Antibody Fv variants against a STAS domain-containing protein

The target is a STAS domain-containing protein from Gammaproteobacteria: MSVESKLSTDNTTLVISVKGVFDFNLLNEFRRAYSVENMKVEKVIVDMRNTTAIDSSALGMLLNMNRYLEKFGVEIFIENSNEDVKGVFDITHFNKIFTIE

The starting Fv, with its heavy and light chains each numbered sequentially, is: VH: DVQLQESGPSLVKPSQTLSLTCSVTGDSDSRIALSWIRKFPGNRLEYMGYVGFRDKIYYNPSLKSRISITRDTSKNQYYLDLNSVTTEDTATYYCANGNLVYWGQGTLVTVSA VL: DIVLTQSPATLSVTPGNSVSLSCRASQSVSEELHWYQQKSHESPRLLIKFADESVSGIPSRFSGSGSGTDFTLSINSVETEDFGMYFCQQSYDSLVTFGGGTKLEIK

Folding the sequences together gives this model.
């Protein structure tokens, strides 16, 4: 399991890809992915196409990212989650916080 | 990297408006989230506010009635206006990016009759 | 407002010795505590982000620790270029606040 990140060529969109189980073991990797020093990033996409499962600690990590970035007007999207992960987002009402596609 | 430079008058009279410009240059013409911070005599730092993406604005509540932060994206410039200044507004004024990594060199503004 | 209290106000040290600077928050700021150095006539320089994360271009003798309310900046084997002011800053709240600073000076 891992976290990878990639900036768009104009450095305005950050794609954070989470592979495998999204849990507390990824805390530091995930925080480093969104805490970039060059604050030109205006959009963040959390790409979950390779995410197999998510737990309550990872939900907290997403909330922490949102609190950090949203105050600067950064848009945050969660994309490509599987049905089990979407079920967790539905139960916890994450669509009230994030744009989930 | 981003480079920031403050400019404006170094002396402002009481009751006038303090107006500063932050010019942003670097490896891109992209907008940034931009903050204003001031340092009083005696080394106290005060966060004043920011303008972010999608025109998100935040002002320090202690300044909210007097402060305006705006931008001109065509010039990649950001502006601070502080109305009705007193001698207590004498400080070095800095612009910085949103997460306070890149700072300008600062400009001293003295408010004096 | 979240108040950050730095101690000591002044710290005198002989170059080569190690020091620790303290920052205490009036309420939890989680890990969102950052450390800056400011030398005379310079702008602040970010040393440590998110309590313990290194910053590009900062010497490894600077390290940070803590979470919640109690945070420490450590400087291992102080060098003469390290003398100046050190500030902590929290980003947990929408109103960013800074500590009052610690002056690091030669003994």
């Amino acid at each position: 399991m891992s976290v990878e990140s990639k900036l768009s060529t104009d450095n305005t969109t950050l794609v954070i890809s989470v592979k495998g189980v999204f849990d507390f073991n990824l805390l530091n990797e995930f925080r480093r992915a969104y805490s970039v020093e060059n604050m030109k990033v205006e959009k963040v996409i959390v790409d979950m196409r390779n995410t197999t499962a998510i737990d309550s600690s990872a939900l907290g990590m997403l909330l922490n990212m949102n609190r950090y970035l949203e105050k600067f007007g950064v848009e945050i999207f969660i994309e490509n989650s599987n049905e089990d992960v979407k079920g967790v987002f539905d139960i916890t009402h994450f669509n009230k916080i994030f744009t989930i596609e | 990297d981003v480079q920031l430079q403050e400019s404006g008058p170094s002396l402002v009279k009481p009751s006038q408006t303090l107006s500063l410009t932050c010019s942003v240059t670097g490896d891109s013409d992209s907008r940034i989230a931009l903050s204003w911070i001031r340092k009083f005599p005696g080394n106290r730092l005060e966060y004043m506010g920011y303008v972010g993406f999608r025109d998100k604005i935040y002002y320090n509540p202690s300044l909210k009635s007097r402060i305006s932060i705006t931008r001109d994206t065509s010039k990649n410039q950001y502006y601070l206006d502080l109305n009705s200044v007193t001698t207590e507004d004498t400080a070095t004024y800095y612009c910085a990016n949103g997460n306070l990594v890149y700072w300008g060199q600062g400009t001293l503004v003295t408010v004096s009759a | 407002d979240i108040v950050l209290t730095q101690s000591p106000a002044t710290l005198s040290v002989t170059p080569g010795n190690s020091v620790s600077l303290s920052c205490r928050a009036s309420q939890s700021v989680s890990e969102e505590l950052h450390w800056y150095q400011q030398k005379s006539h310079e702008s602040p320089r970010l040393l440590i982000k998110f309590a313990d994360e290194s910053v590009s271009g900062i010497p490894s003798r600077f390290s940070g620790s803590g979470s919640g309310t109690d945070f420490t900046l450590s400087i291992n084997s102080v060098e003469t270029e390290d003398f100046g002011m050190y500030f902590c800053q929290q980003s947990y709240d929408s109103l960013v606040t800074f500590g009052g600073g610690t002056k690091l000076e030669i003994k």

All structures and binding outcomes here come from prediction, and none has been measured.

With heavy G52P, the binder is predicted to hold the target far more loosely than the starting design does. The glycine in CDR-H2 only grazes target F72, and the proline variant has no reliable modelled pose. This spot may need glycine's small size or backbone freedom.

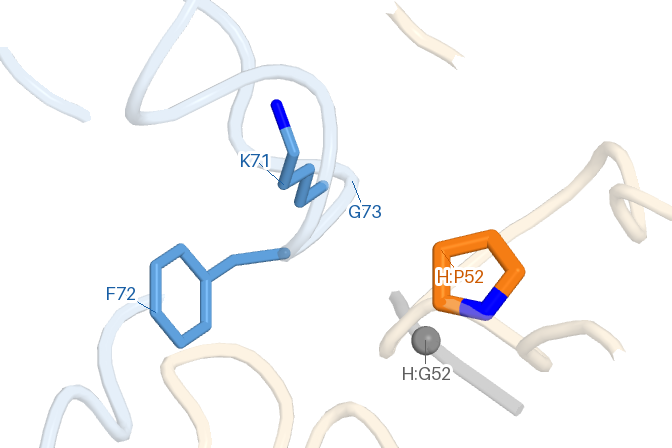
Heavy G52P beside target K71, F72 and G73, with the old side chain gray, the new one orange and target residues blue. In every panel, a dashed line is a polar contact in that particular model; a bond that most other predictions lack is treated as absent in the text.

With light F50Y, predicted association deteriorates sharply. The CDR-L2 phenylalanine lies against target R31, S35 and Y68. Tyrosine adds just a hydroxyl, yet the complex can no longer be placed with confidence, perhaps because the rigid ring holds that polar group where it fits poorly.

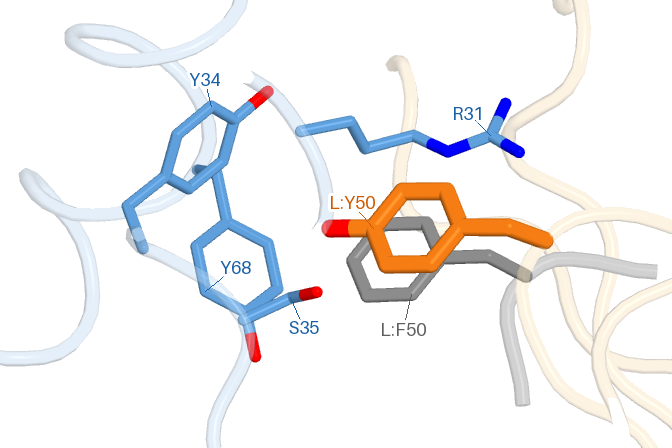
Light F50Y with target R31, Y34, S35 and Y68.

In terms of predicted binding, light E32R is a large step backward. The CDR-L1 glutamate forms a salt bridge with target R67, and no convincing pose emerges with arginine. A positive charge is probably unwelcome so near R67.

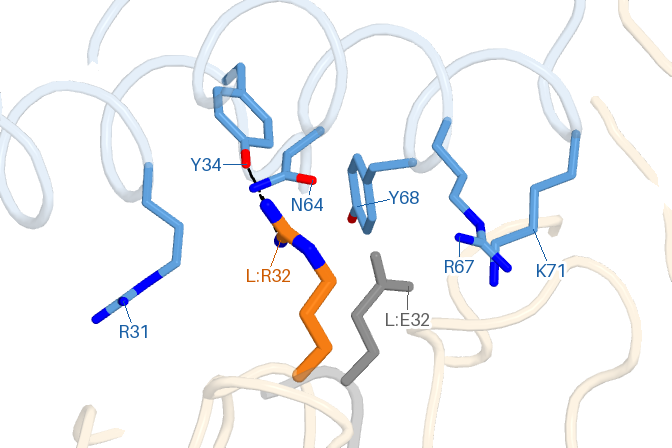
Light E32R with target R31, Y34, N64, R67, Y68 and K71.

The heavy K56Y variant is expected to engage the target much less strongly. This CDR-H2 lysine hydrogen bonds to the backbone of target E70 and rests against K71 and G73. Tyrosine leaves the pose uncertain, plausibly because a stiff, neutral ring cannot stand in for a flexible chain with a charged tip.

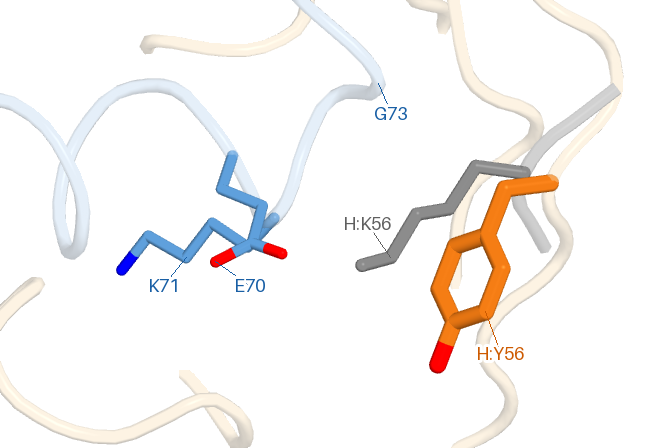
Heavy K56Y laid onto the earlier design's pose, with target E70, K71 and G73.

Heavy K56D gives a binder predicted to bind far more loosely. Again there is no dependable pose. Aspartate is short and cannot donate the hydrogen bond to target E70, so both replacements suggest a need for lysine's reach and positive tip.

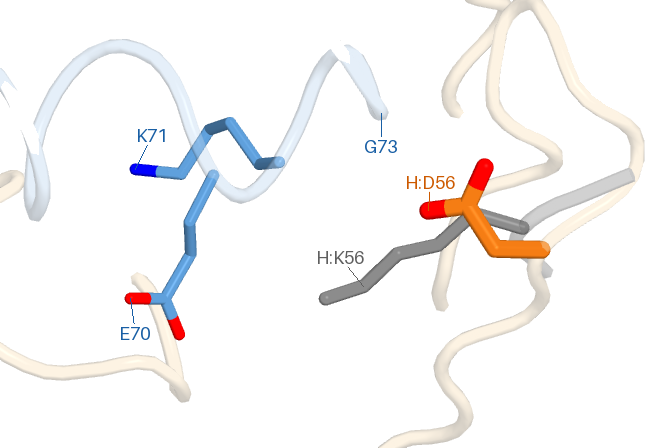
Heavy K56D with target E70, K71 and G73.

With heavy Y50F, modelled association improves, and the variant becomes the current lead. The CDR-H2 ring still packs against target K71 and F72 but gives up its hydrogen bond to the K71 backbone, while heavy S28 loses contact with target K40. The packing seems to be what counts, and the hydroxyl may cost more to bury than its bond repays.

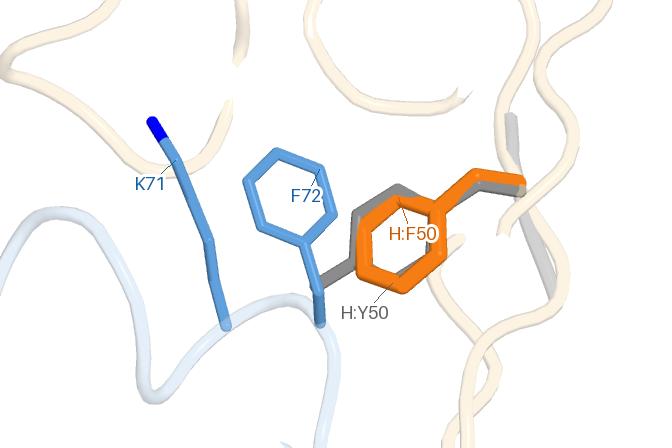
Heavy Y50F with target K71 and F72.

For predicted binding, light Y92M is a step backward from the current lead. Like the CDR-L3 tyrosine, methionine lies against target R67, and it adds a backbone hydrogen bond there. However, light E32, K49 and E53 lose their packing on target Y68, E37 and R31, respectively. A flat ring may support this side of the interface better.

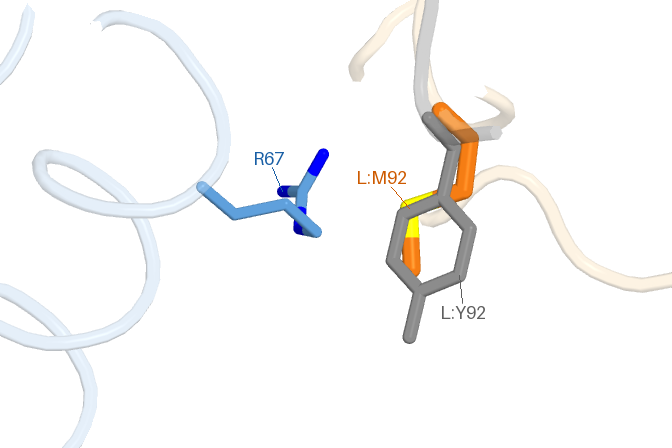
Light Y92M with target R67.

The heavy G52S variant engages the target much less strongly in the prediction. Serine presses on target F72, which glycine only brushes, and light Y92 gains a backbone hydrogen bond to target R67. Light E32 and E53 lose packing on target Y68 and R31. Taken with proline, this suggests that even a small side chain disturbs the fit.

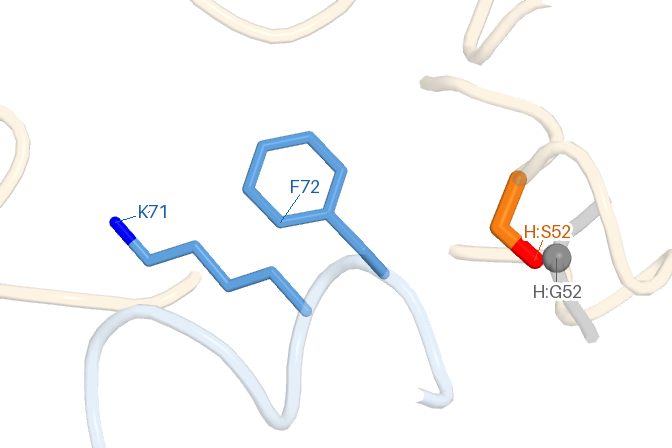
Heavy G52S with target K71 and F72.

Light F50Q is predicted to loosen binding. Glutamine keeps the contacts with target R31 and S35 but misses Y68, as light E32 now does too. Salt bridges from heavy D27 to target K40 and from light E31 to target R31 also disappear. A polar amide seems a poor substitute for the nonpolar ring.

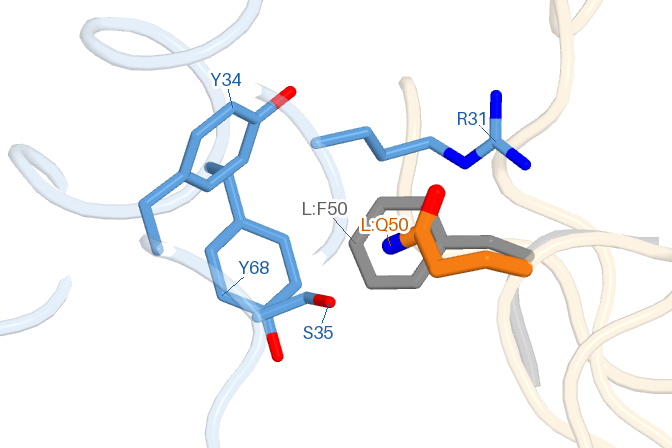
Light F50Q with target R31, Y34, S35 and Y68.

With heavy D29Q, predicted association holds about level, and the current lead stays. Neither side chain makes a lasting target contact from this CDR-H1 position, which probably explains why removing the charge matters so little.

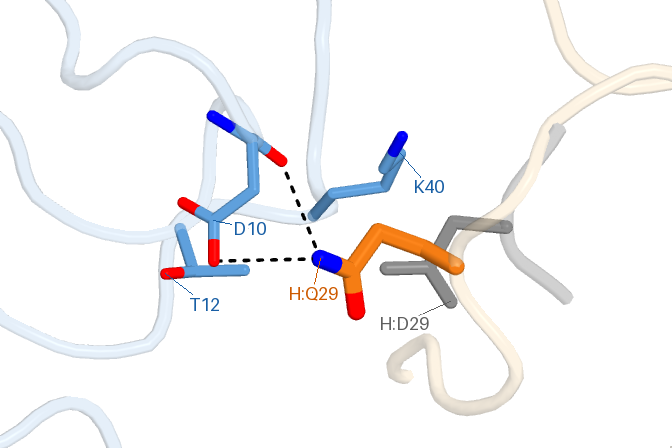
Heavy D29Q with target D10, T12 and K40.

In terms of computed binding, heavy R54L is a major loss. The CDR-H2 arginine hydrogen bonds to the backbone of target G73 and both packs against and forms a salt bridge with E75. Leucine can make neither polar interaction, a likely reason that the variant has no trustworthy pose.

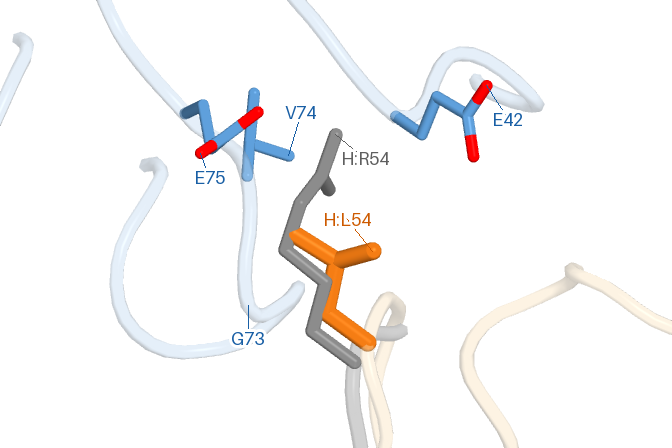
Heavy R54L with target E42, G73, V74 and E75.

The light S91G variant is predicted to engage the target less strongly than the current lead. The backbone hydrogen bond from this CDR-L3 position to target K71 survives, and heavy I32 gains contact with target K40. Light E32 and K49 lose packing on target Y68 and E37, and light E53 loses a hydrogen bond to target S35. Glycine may leave the loop too mobile.

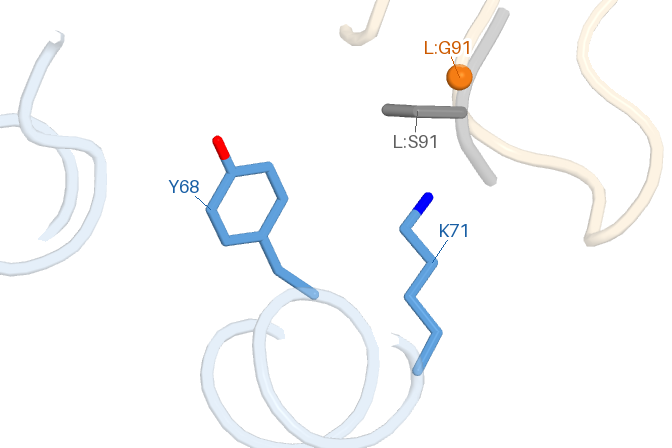
Light S91G with target Y68 and K71.

Light V55A is predicted to tighten binding, so it joins heavy Y50F in the current lead. Valine and alanine alike only skim target E37 from CDR-L2, and light E32 loses its packing on target Y68. The contacts do not explain the gain.

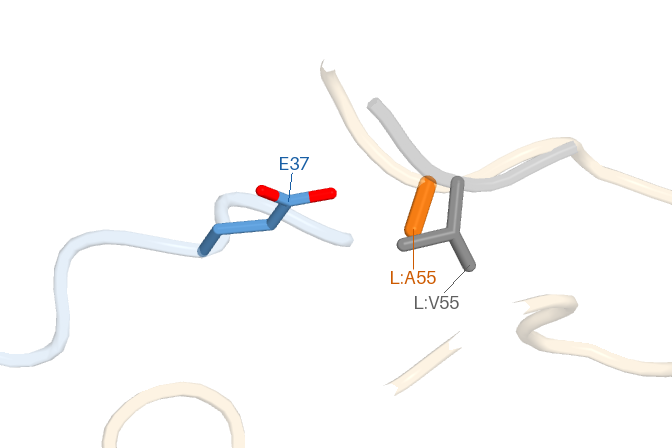
Light V55A with target E37.

With light E32Y, modelled association is about unchanged, and the replacement is not kept. Tyrosine trades the salt bridge with target R67 for hydrogen bonds to Y34 and the N64 backbone, plus packing on N64 and Y68. Heavy Y102 and light S91 and D93 also gain contacts, with target N38, Y68 and K71 respectively. The salt bridge thus looks replaceable, and arginine's earlier trouble more likely comes from its positive charge.

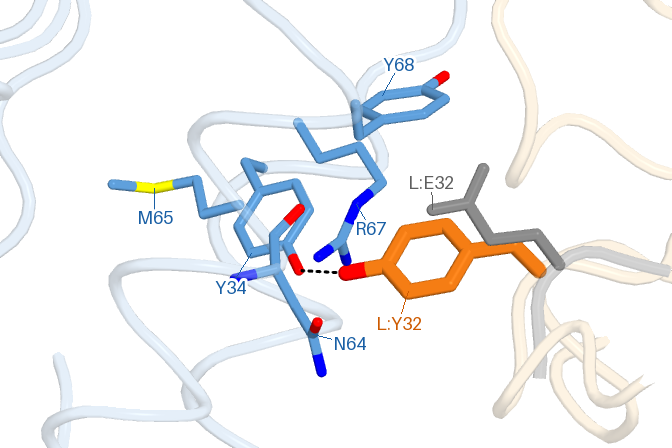
Light E32Y with target Y34, N64, M65, R67 and Y68.

For predicted binding, light S54L is neither a gain nor a loss, so serine stays. This CDR-L2 position has no consistent contact with the target in either form, leaving the larger hydrophobic side chain little to work with.

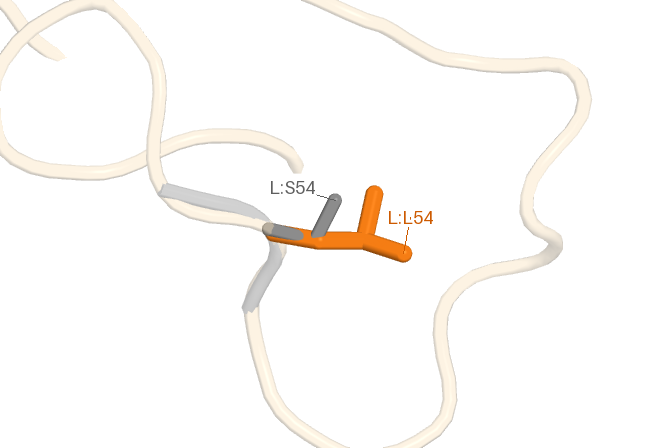
Light S54L, with no target residue close enough to be drawn.

The light F50R variant is expected to engage the target less strongly than the current lead. Arginine packs against target R31, Y34 and Y68 and hydrogen bonds to Y34, but brings like charge close to R31. Light E32 and E53 lose their salt bridges to target R67 and R31, and heavy K56 loses contact with target G73. Repulsion probably contributes, although all three replacements here point to a preference for a plain nonpolar ring.

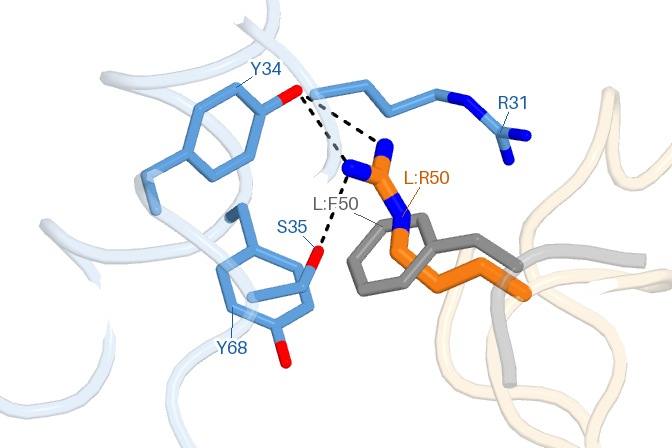
Light F50R with target R31, Y34, S35 and Y68.

Light S56T is predicted to bind much like the current lead and is not carried forward. Threonine preserves both the backbone and side-chain hydrogen bonds from this CDR-L2 position to target E37, so either small hydroxyl residue appears to serve. Heavy R54 gains a salt bridge with target E42, to no evident benefit.

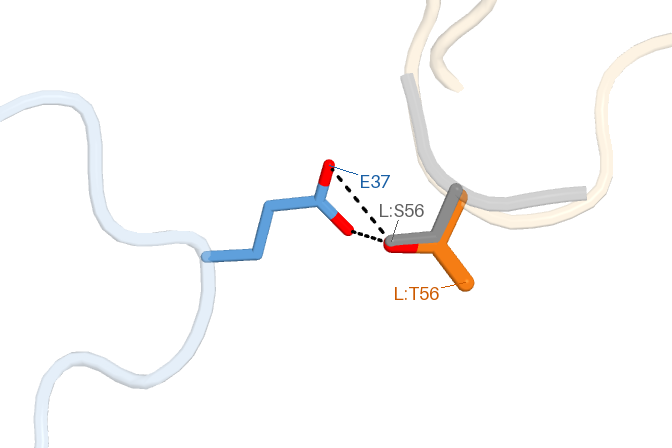
Light S56T with target E37.

With light Y92D, predicted association deteriorates severely. Aspartate swaps packing on target R67 for a salt bridge, while light E32 loses its own bridge to R67 and light K49 loses packing on target E37. New contacts from heavy F53, N99 and Y102 to target F72, Y68 and N38, respectively, do not compensate. The two acids may compete for R67, and, as with methionine, the ring's broad face seems to be missed.

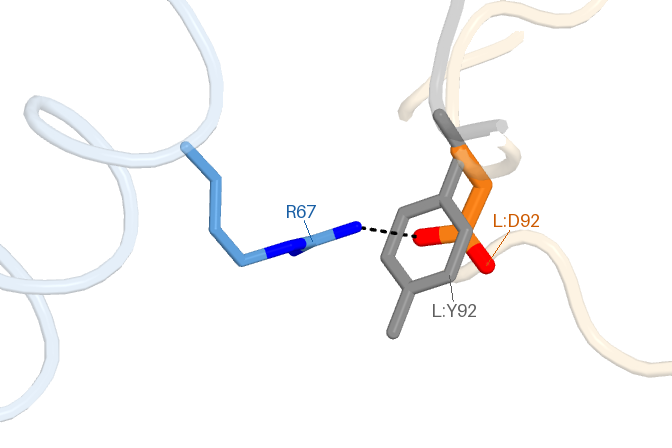
Light Y92D with target R67.

The best design overall carries heavy Y50F and light V55A. It has a confidently modelled interface and is predicted to bind far better than the starting design: VH: DVQLQESGPSLVKPSQTLSLTCSVTGDSDSRIALSWIRKFPGNRLEYMGFVGFRDKIYYNPSLKSRISITRDTSKNQYYLDLNSVTTEDTATYYCANGNLVYWGQGTLVTVSA VL: DIVLTQSPATLSVTPGNSVSLSCRASQSVSEELHWYQQKSHESPRLLIKFADESASGIPSRFSGSGSGTDFTLSINSVETEDFGMYFCQQSYDSLVTFGGGTKLEIK

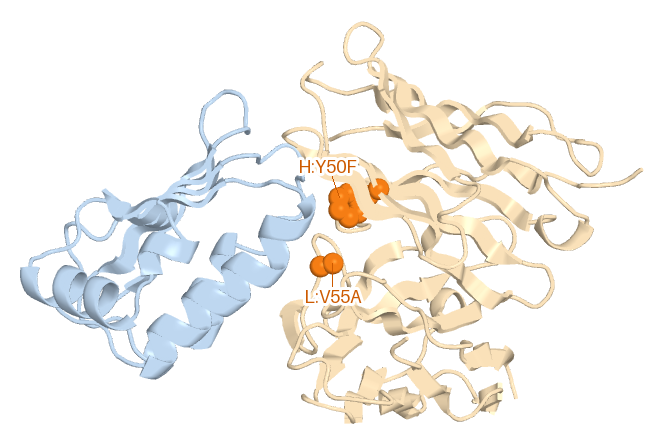
The final complex, with the target pale blue, the binder pale orange and the side chains that differ from the start as orange spheres.

Around target E70 to E75, the predictions favor a CDR-H2 that combines nonpolar rings with long basic side chains. Heavy F50 covers target K71 and F72, and heavy F53, never varied, spans K40 to E42, G73 and V74. Heavy R54 and K56 pair with target E75 and E70 in the final model, and heavy position 52 does best as glycine. Nearby, heavy R31 pairs with target E42, and heavy N97, N99 and V101 meet the V36 to M39 loop, though these positions are also untested.

On the light chain, the predictions favor phenylalanine at 50 against target R31, S35 and Y68, tyrosine at 92 against R67, serine at 91 and alanine at 55. Acidic light E31, D52 and E53 surround target R31, and light position 32 accepts glutamate or tyrosine. Target E37 is served by light K49 and by serine or threonine at light 56.

The changes to avoid, going by these predictions, are positive charge near target R31 or R67, a ring hydroxyl at position 50 of either chain, loss of the ring at light 50 or 92, and loss of the basic side chains at heavy 54 and 56. An added hydrogen bond or salt bridge is not enough by itself, since several variants gain one, lose contacts elsewhere and are predicted to bind less well.